An antibody Fv against a bacterial carboxymuconolactone decarboxylase

The antibody covers a long loop on a bacterial carboxymuconolactone decarboxylase, together with parts of the neighbouring helices. This surface mixes hydrophobic side chains with charged residues and exposed backbone. All structures and binding outcomes here come from computation, and none has been measured.

Target sequence: MAEQDRWEKGLAKFKEVYCGDVVALPRGSSDFFDLMIENLFGEVWTREALDQRDRRMLMLGAIAAMGESMTFGIQIKAALKNQELTPDQAREILVHMSQYVGYPRVAPLVGVVEQKIAEVAQAAEKSRNETDS

Starting antibody: VH: QVQLVQSGAEVKKPGASVKVSCKAFGYDFILNAIHWVRQAPGQGLEWVGWINIFFDLINYAQKFQGRVTMTRDTSISTAYMELSRLRSDDTAVYYCARRGKAHSGMDIWGQGTMVTVSS VL: DIQMTQSPSSVSASVGDRVTIACRASESVSDFLNWYQQRPGKAPQLLIYAADNLESGVPSRFSGSGSGTDFTLTINSLQPEDFATYYCQQYYVIPVTFGGGTKLEIK

In silico complex, binder last:
């Protein structure tokens, strides 16, 4: 398969996973990000054995274990926008993960989850109001 | 509230260097990126390069490779572009511009810094 | 490098007219294309991002369309403040490149 074709597939999946909220860097800006688009998004995320929601759930677990608040917030917002998770399910991830990785590592994520739930709810309400008017 | 403020105009002789500053206000400078774009008198826009501050990534247009250096000082939210071995065809207005997070358009531009290279 | 070709290089029009400006990329840039307006003596301003999305605060008389290699900026019912130079710009691949510009003049 041509390298260009794999990058195009990766880019399309990247846009889907992040709901268009995160724009990929221009191709050629970094070998790291070029390989991420091609390999992670073009080859791995496009495999059929797990669907997008399941892959995101695994990734959320890994990020929670690392304690990376910003990257966790980006993924939670995308999951809520894609309707992969409800707000209650997003909160439940923290309940579950604190048992495995500990409360101090998960506690900073509580506020992040609530902020992202609020952001998505506000955007959805604004869109409905503009359509109705 | 959100703005980029650039250093003042510069007049230089051929062979000299110039360093233009671009101070950011009203947004999280560390999480973003700055493009540098120049415009010679009466001409179109020309990309010089960019610095992605969050990832510490820098790319230059090939024509400036070896003559341009882009840096930043995150403690004062300021980006810099230094161009060396100046020649008369480097005379231009130099703009800094922020990369928009949601769309990658250059959504906030500095006021421009005129650099004149003459003997 | 991806070359961006704008046409026409200049256009004369009257207030109230509809104007269309074309931008063609030498290779596909997907929808990674922005449009800017630059008034004389001023910094450029973003109008359209990702081919067809209006930047906040930009009047609805501006619209963008296209994908891949062929893109269009349309201005409906020109206003006096629209007489400026317009640039397209791709950000699909390094180096970022601009079109040569289209100067819109009052007739």

Numbering runs sequentially along each chain. Antibody residues are marked heavy or light, and all others belong to the target. Each step is compared with the parent sequence, the best design up to that point.

With tryptophan in place of heavy Ala102 and glutamine in place of light Tyr92, the antibody is predicted to stick far worse than the parent sequence. The tyrosine lies against target Trp7 and hydrogen-bonds to Glu8, while the alanine only grazes Gly20 and Val23. Losing the ring or crowding the loop could be responsible, but the variant cannot be placed reliably on the target.

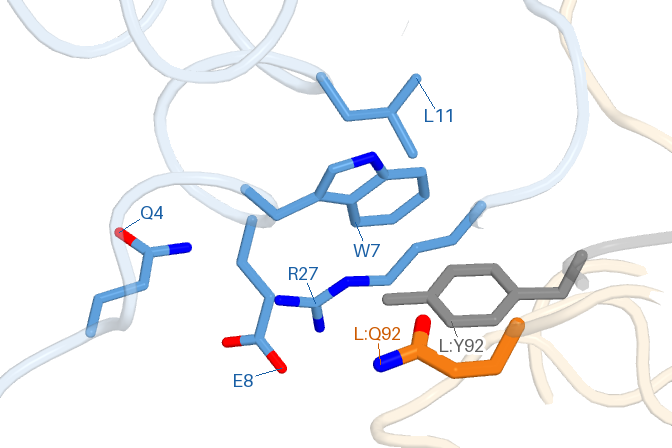
Glutamine in place of light Tyr92 near target Trp7, Glu8 and Arg27, with the old side chain gray, the new one orange and the target's residues blue. Only one of the repeated predictions is pictured each time, with dashes for its possible hydrogen bonds; the description keeps to bonds found in a majority of the models.

Proline in place of heavy Arg99 should, by prediction, bind more tightly than the parent sequence, and it is carried forward. A hydrogen bond to the backbone of target Val23 gives way to packing against that residue, and the antibody shifts. Heavy Asn32, heavy Asn52 and heavy Phe54 now reach Val23, Leu25 and Val22 respectively, while light Asp31 loses its salt bridge to Lys15. A closer fit to this hydrophobic stretch apparently outweighs the lost polar contacts.

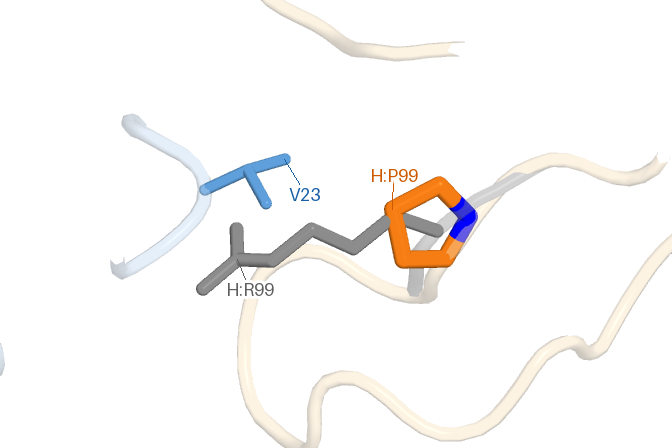
Proline in place of heavy Arg99 beside target Val23, with the old antibody laid onto the new pose.

Against the parent sequence, a variant with tyrosine in place of heavy Leu31, histidine for heavy Asn59, tyrosine for light Phe32 and aspartate for light Val93 loses heavily on predicted affinity. The original residues touch, in order, target Ile74, Ser29, the Trp7 and Leu11 patch, and Arg27. With no dependable structure for the variant, the cause stays unresolved.

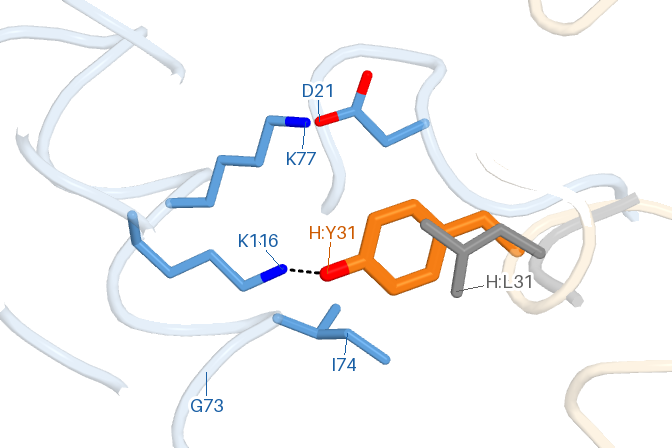
Tyrosine in place of heavy Leu31, with target Asp21, Ile74 and Lys77.

Asparagine in place of heavy Leu31, tryptophan for heavy Phe54, lysine for light Ser30 and valine for light Ile94 make a far worse predicted binder. In the parent sequence both heavy residues cover target Ile74, the serine hydrogen-bonds to Glu8, and the isoleucine lies along Pro26, Gly28 and Ser29. Disturbed hydrophobic packing is plausible, though no trustworthy pose emerges to show it.

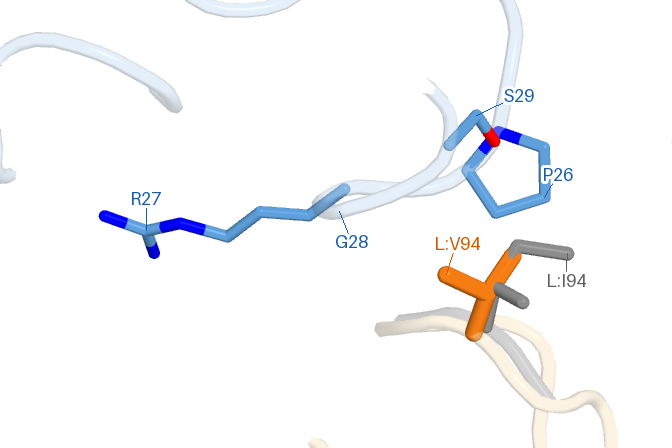
Valine in place of light Ile94, beside target Pro26 through Ser29.

Isoleucine in place of heavy Leu57, with proline in place of heavy Lys101, is computed to enhance affinity, and both join the parent sequence. The isoleucine keeps target Ser29 and Phe33 and trades Ser30 for hydrophobic Leu25. The proline gives up the lysine's hydrogen bond to the Asp21 backbone and only brushes the target. It might stiffen CDR-H3, but neither mutation can be credited alone.

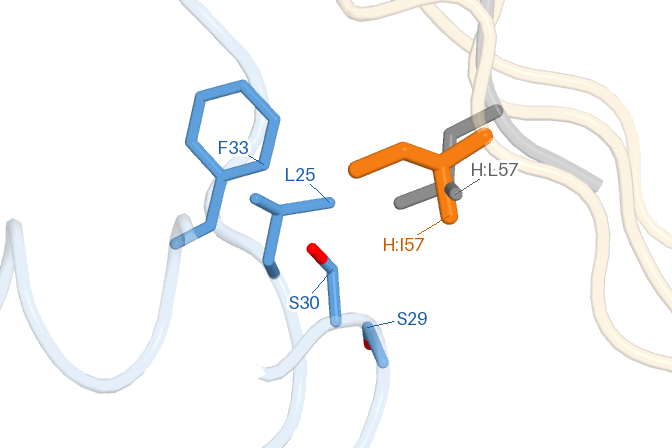
Isoleucine in place of heavy Leu57, among target Leu25, Ser29, Ser30 and Phe33.

As far as modelled binding goes, arginine in place of heavy Ile57 with alanine in place of heavy Pro101 is detrimental. The arginine hydrogen-bonds to the backbone of target Ser29 but leaves Phe33, while the alanine settles against Asp21 and Val23. Further contacts form elsewhere, so the interface alone does not explain the loss. A charge beside Leu25 or a looser CDR-H3 might.

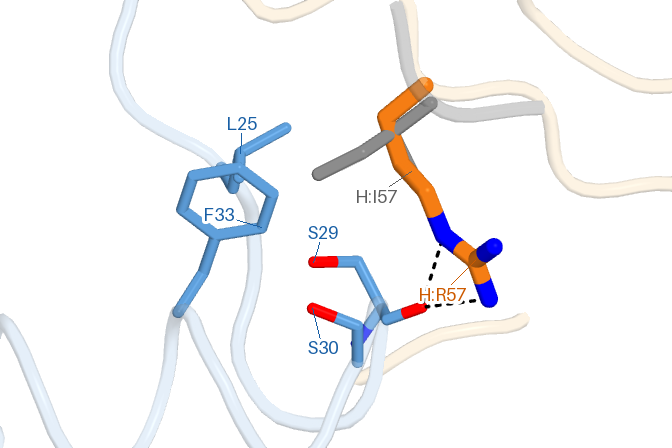
Arginine in place of heavy Ile57, among target Leu25, Ser29, Ser30 and Phe33.

With asparagine in place of light Ile94, the antibody is predicted to stick about as well as the parent sequence, which stays unchanged. Packing on target Pro26 and Gly28 disappears, but the backbone hydrogen bond to Arg27 survives, and the heavy chain gains hydrogen bonds to Val23. A hydrophobic side chain seems dispensable here.

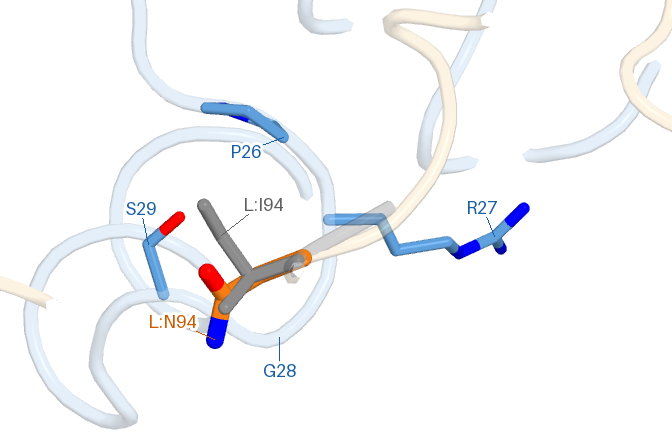
Asparagine in place of light Ile94, beside target Pro26 through Ser29.

Aspartate in place of heavy Ser104 is expected to bind about as tightly as the parent sequence, and is not adopted at this step. Where serine hardly reaches target Ala24, aspartate hydrogen-bonds to its backbone and forms a salt bridge with Lys15. The cost of stripping water from the charges may cancel that gain.

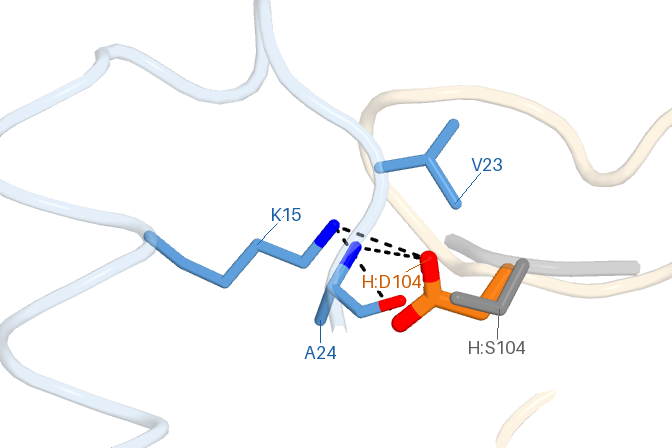
Aspartate in place of heavy Ser104, with target Lys15, Val23 and Ala24.

Against the parent sequence, phenylalanine in place of heavy Leu31, leucine for both heavy Phe55 and heavy Ile57, and histidine for light Ser30 lose badly on computed affinity. Heavy Phe55 normally sits among target Phe14, Val22, Leu25 and Phe33, a patch that leucine may fill poorly. The contacts with Ile74 and Glu8 are also at risk, but the variant's placement is too uncertain to tell.

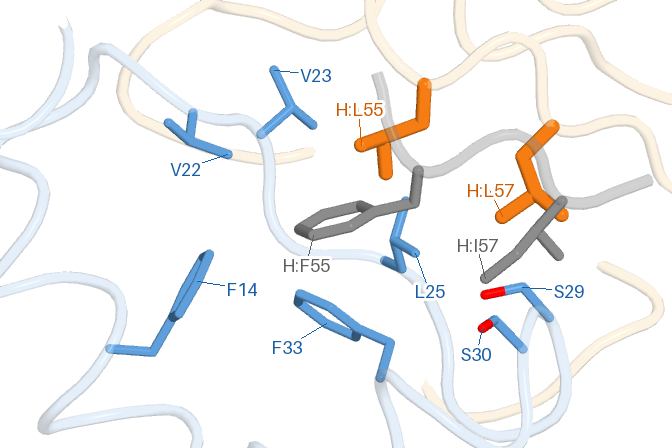
Leucine in place of both heavy Ile57 and heavy Phe55, near target Phe14, Val22, Leu25 and Phe33.

Tyrosine in place of heavy Phe55 and asparagine in place of heavy Ala102 give a worse predicted binder than the parent sequence. The tyrosine holds target Leu25 and Phe33 but loses Phe14 and Val22, and the asparagine, like the alanine, only skims the surface. A hydroxyl may suit this greasy patch poorly, although the mutations are not separated.

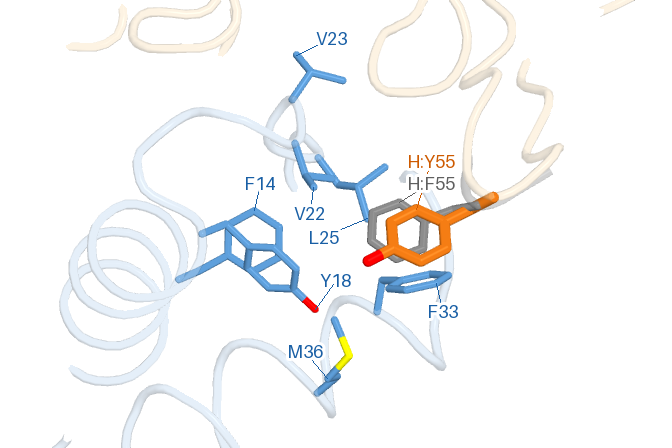
Tyrosine in place of heavy Phe55, with target Phe14, Val22, Leu25 and Phe33.

Isoleucine in place of heavy Leu31, tryptophan for heavy Phe55, lysine for heavy Ala102 and phenylalanine for light Tyr92 are computed to reduce affinity sharply. The isoleucine comes away from target Ile74, the tryptophan loses Val22, and the lysine rests on Gly20. Phenylalanine keeps Trp7 but cannot make tyrosine's side-chain hydrogen bonds to Glu8 and Arg27. Any of these changes could contribute.

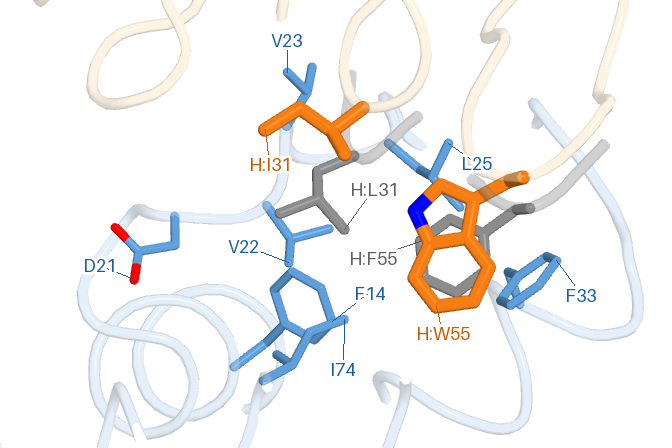
Tryptophan in place of heavy Phe55 and isoleucine in place of heavy Leu31, with target Phe14, Val22, Phe33 and Ile74.

For predicted binding, tryptophan in place of heavy Phe54, threonine for heavy Pro101, glycine for light Ser30 and tyrosine for light Phe32 are together detrimental. Both aromatic replacements keep their partners, and threonine adds a hydrogen bond to the backbone of target Gly20. However, Glu8 loses its hydrogen bonds from light Ser30 and light Tyr92, and heavy Phe55 leaves Phe14 and Val22, which may account for the decline.

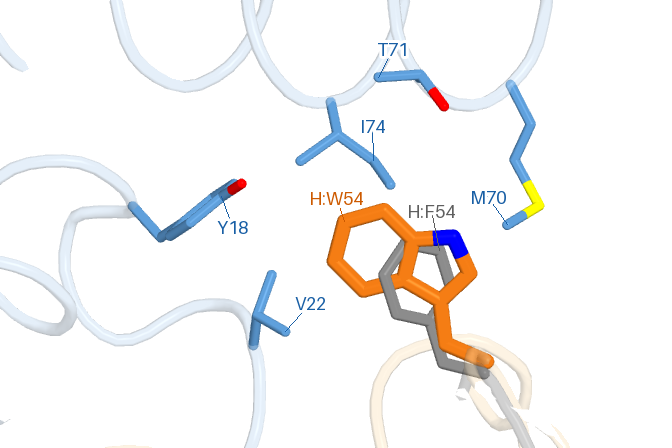
Tryptophan in place of heavy Phe54, with target Val22, Met70 and Ile74.

With isoleucine in place of heavy Leu31, aspartate for heavy Ser104, tyrosine for light Val93 and asparagine for light Ile94, the antibody is predicted to stick better than the parent sequence, and all four are kept. The isoleucine reaches target Met70 as well as Ile74, and the tyrosine lies against Arg27, as valine did. The aspartate again engages Lys15 and Ala24, and the asparagine retains the backbone bond to Arg27. Those two are each neutral alone, so the gain presumably comes from the other pair or from the combination.

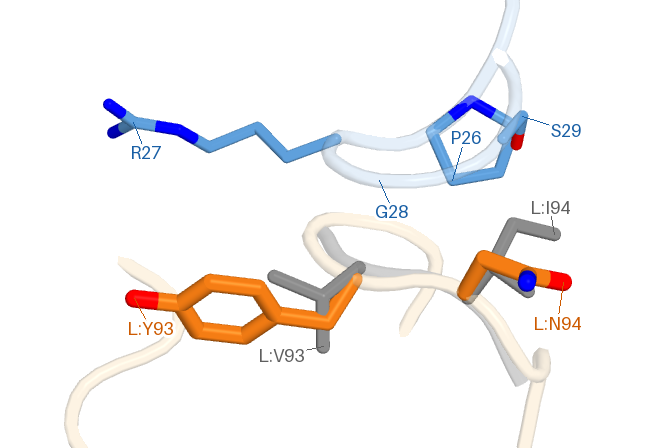
Asparagine in place of light Ile94 and tyrosine in place of light Val93, along target Pro26 through Ser29.

Threonine in place of heavy Asn32, serine for heavy Ala102, asparagine for heavy Asp104 and arginine for light Tyr93 are expected to weaken binding relative to the new parent sequence. The threonine scarcely meets target Val23, the salt bridge to Lys15 disappears, and the arginine brings positive charge close to Arg27. The serine's backbone gains a hydrogen bond to Lys15, apparently too little to offset poorer packing and charge matching.

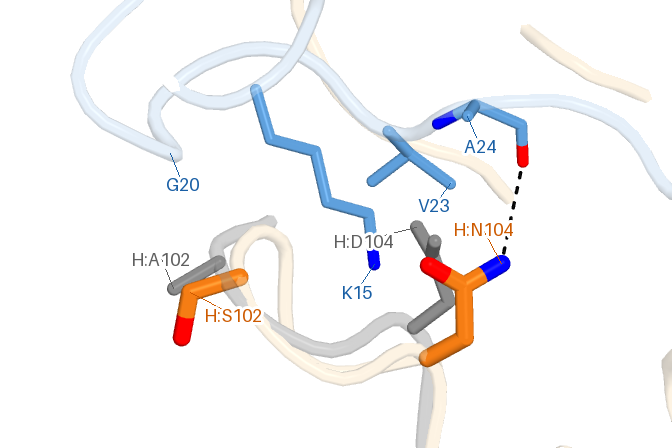
Asparagine in place of heavy Asp104 and serine in place of heavy Ala102, with target Lys15, Gly20, Val23 and Ala24.

The best design overall carries heavy Ile31, Ile57, Pro99, Pro101 and Asp104, with light Tyr93 and Asn94. It is predicted to bind far better than the starting antibody, and its interface is modelled with confidence.

Final antibody: VH: QVQLVQSGAEVKKPGASVKVSCKAFGYDFIINAIHWVRQAPGQGLEWVGWINIFFDIINYAQKFQGRVTMTRDTSISTAYMELSRLRSDDTAVYYCARPGPAHDGMDIWGQGTMVTVSS VL: DIQMTQSPSSVSASVGDRVTIACRASESVSDFLNWYQQRPGKAPQLLIYAADNLESGVPSRFSGSGSGTDFTLTINSLQPEDFATYYCQQYYYNPVTFGGGTKLEIK

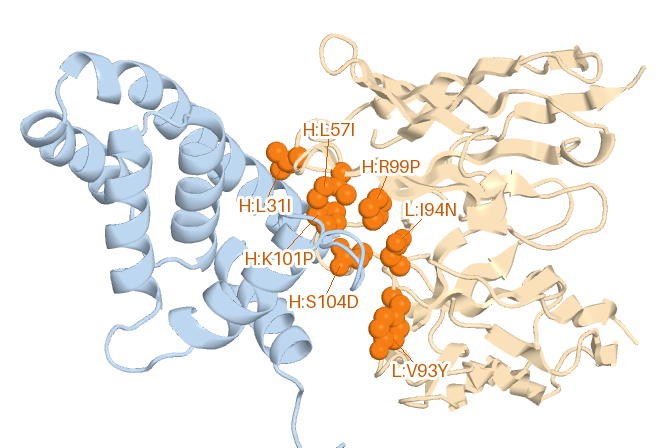
The whole final complex, with the target pale blue, the antibody pale orange and the side chains that differ from the start as orange spheres.

The predictions favor a hydrophobic heavy-chain surface over target Val22, Val23 and Leu25 and the adjoining helices. Proline at heavy 99, against Val23, is the only improvement isolated as a single mutation. Around it, the favored design has phenylalanine at heavy 55 facing Phe14 and Phe33, isoleucine at heavy 57 on Leu25, and heavy Phe54 and heavy Ile31 over Met70 and Ile74. Proline at heavy 101 lies against Asp21 and Val22.

On the polar side, the favored design keeps light Ser30 and light Tyr92 hydrogen-bonded to target Glu8, aromatic rings on Trp7, and light Tyr93 against Arg27. Light 94 bonds to Arg27 through its backbone and accepts isoleucine or asparagine. Heavy Asp104 complements Lys15, though alone it brings no predicted gain. The predictions argue against replacing heavy Phe55, removing the hydroxyls that meet Glu8, enlarging heavy Ala102, or placing positive charge at heavy 57 or beside Arg27. Each of those cautions rests on variants with several mutations at once.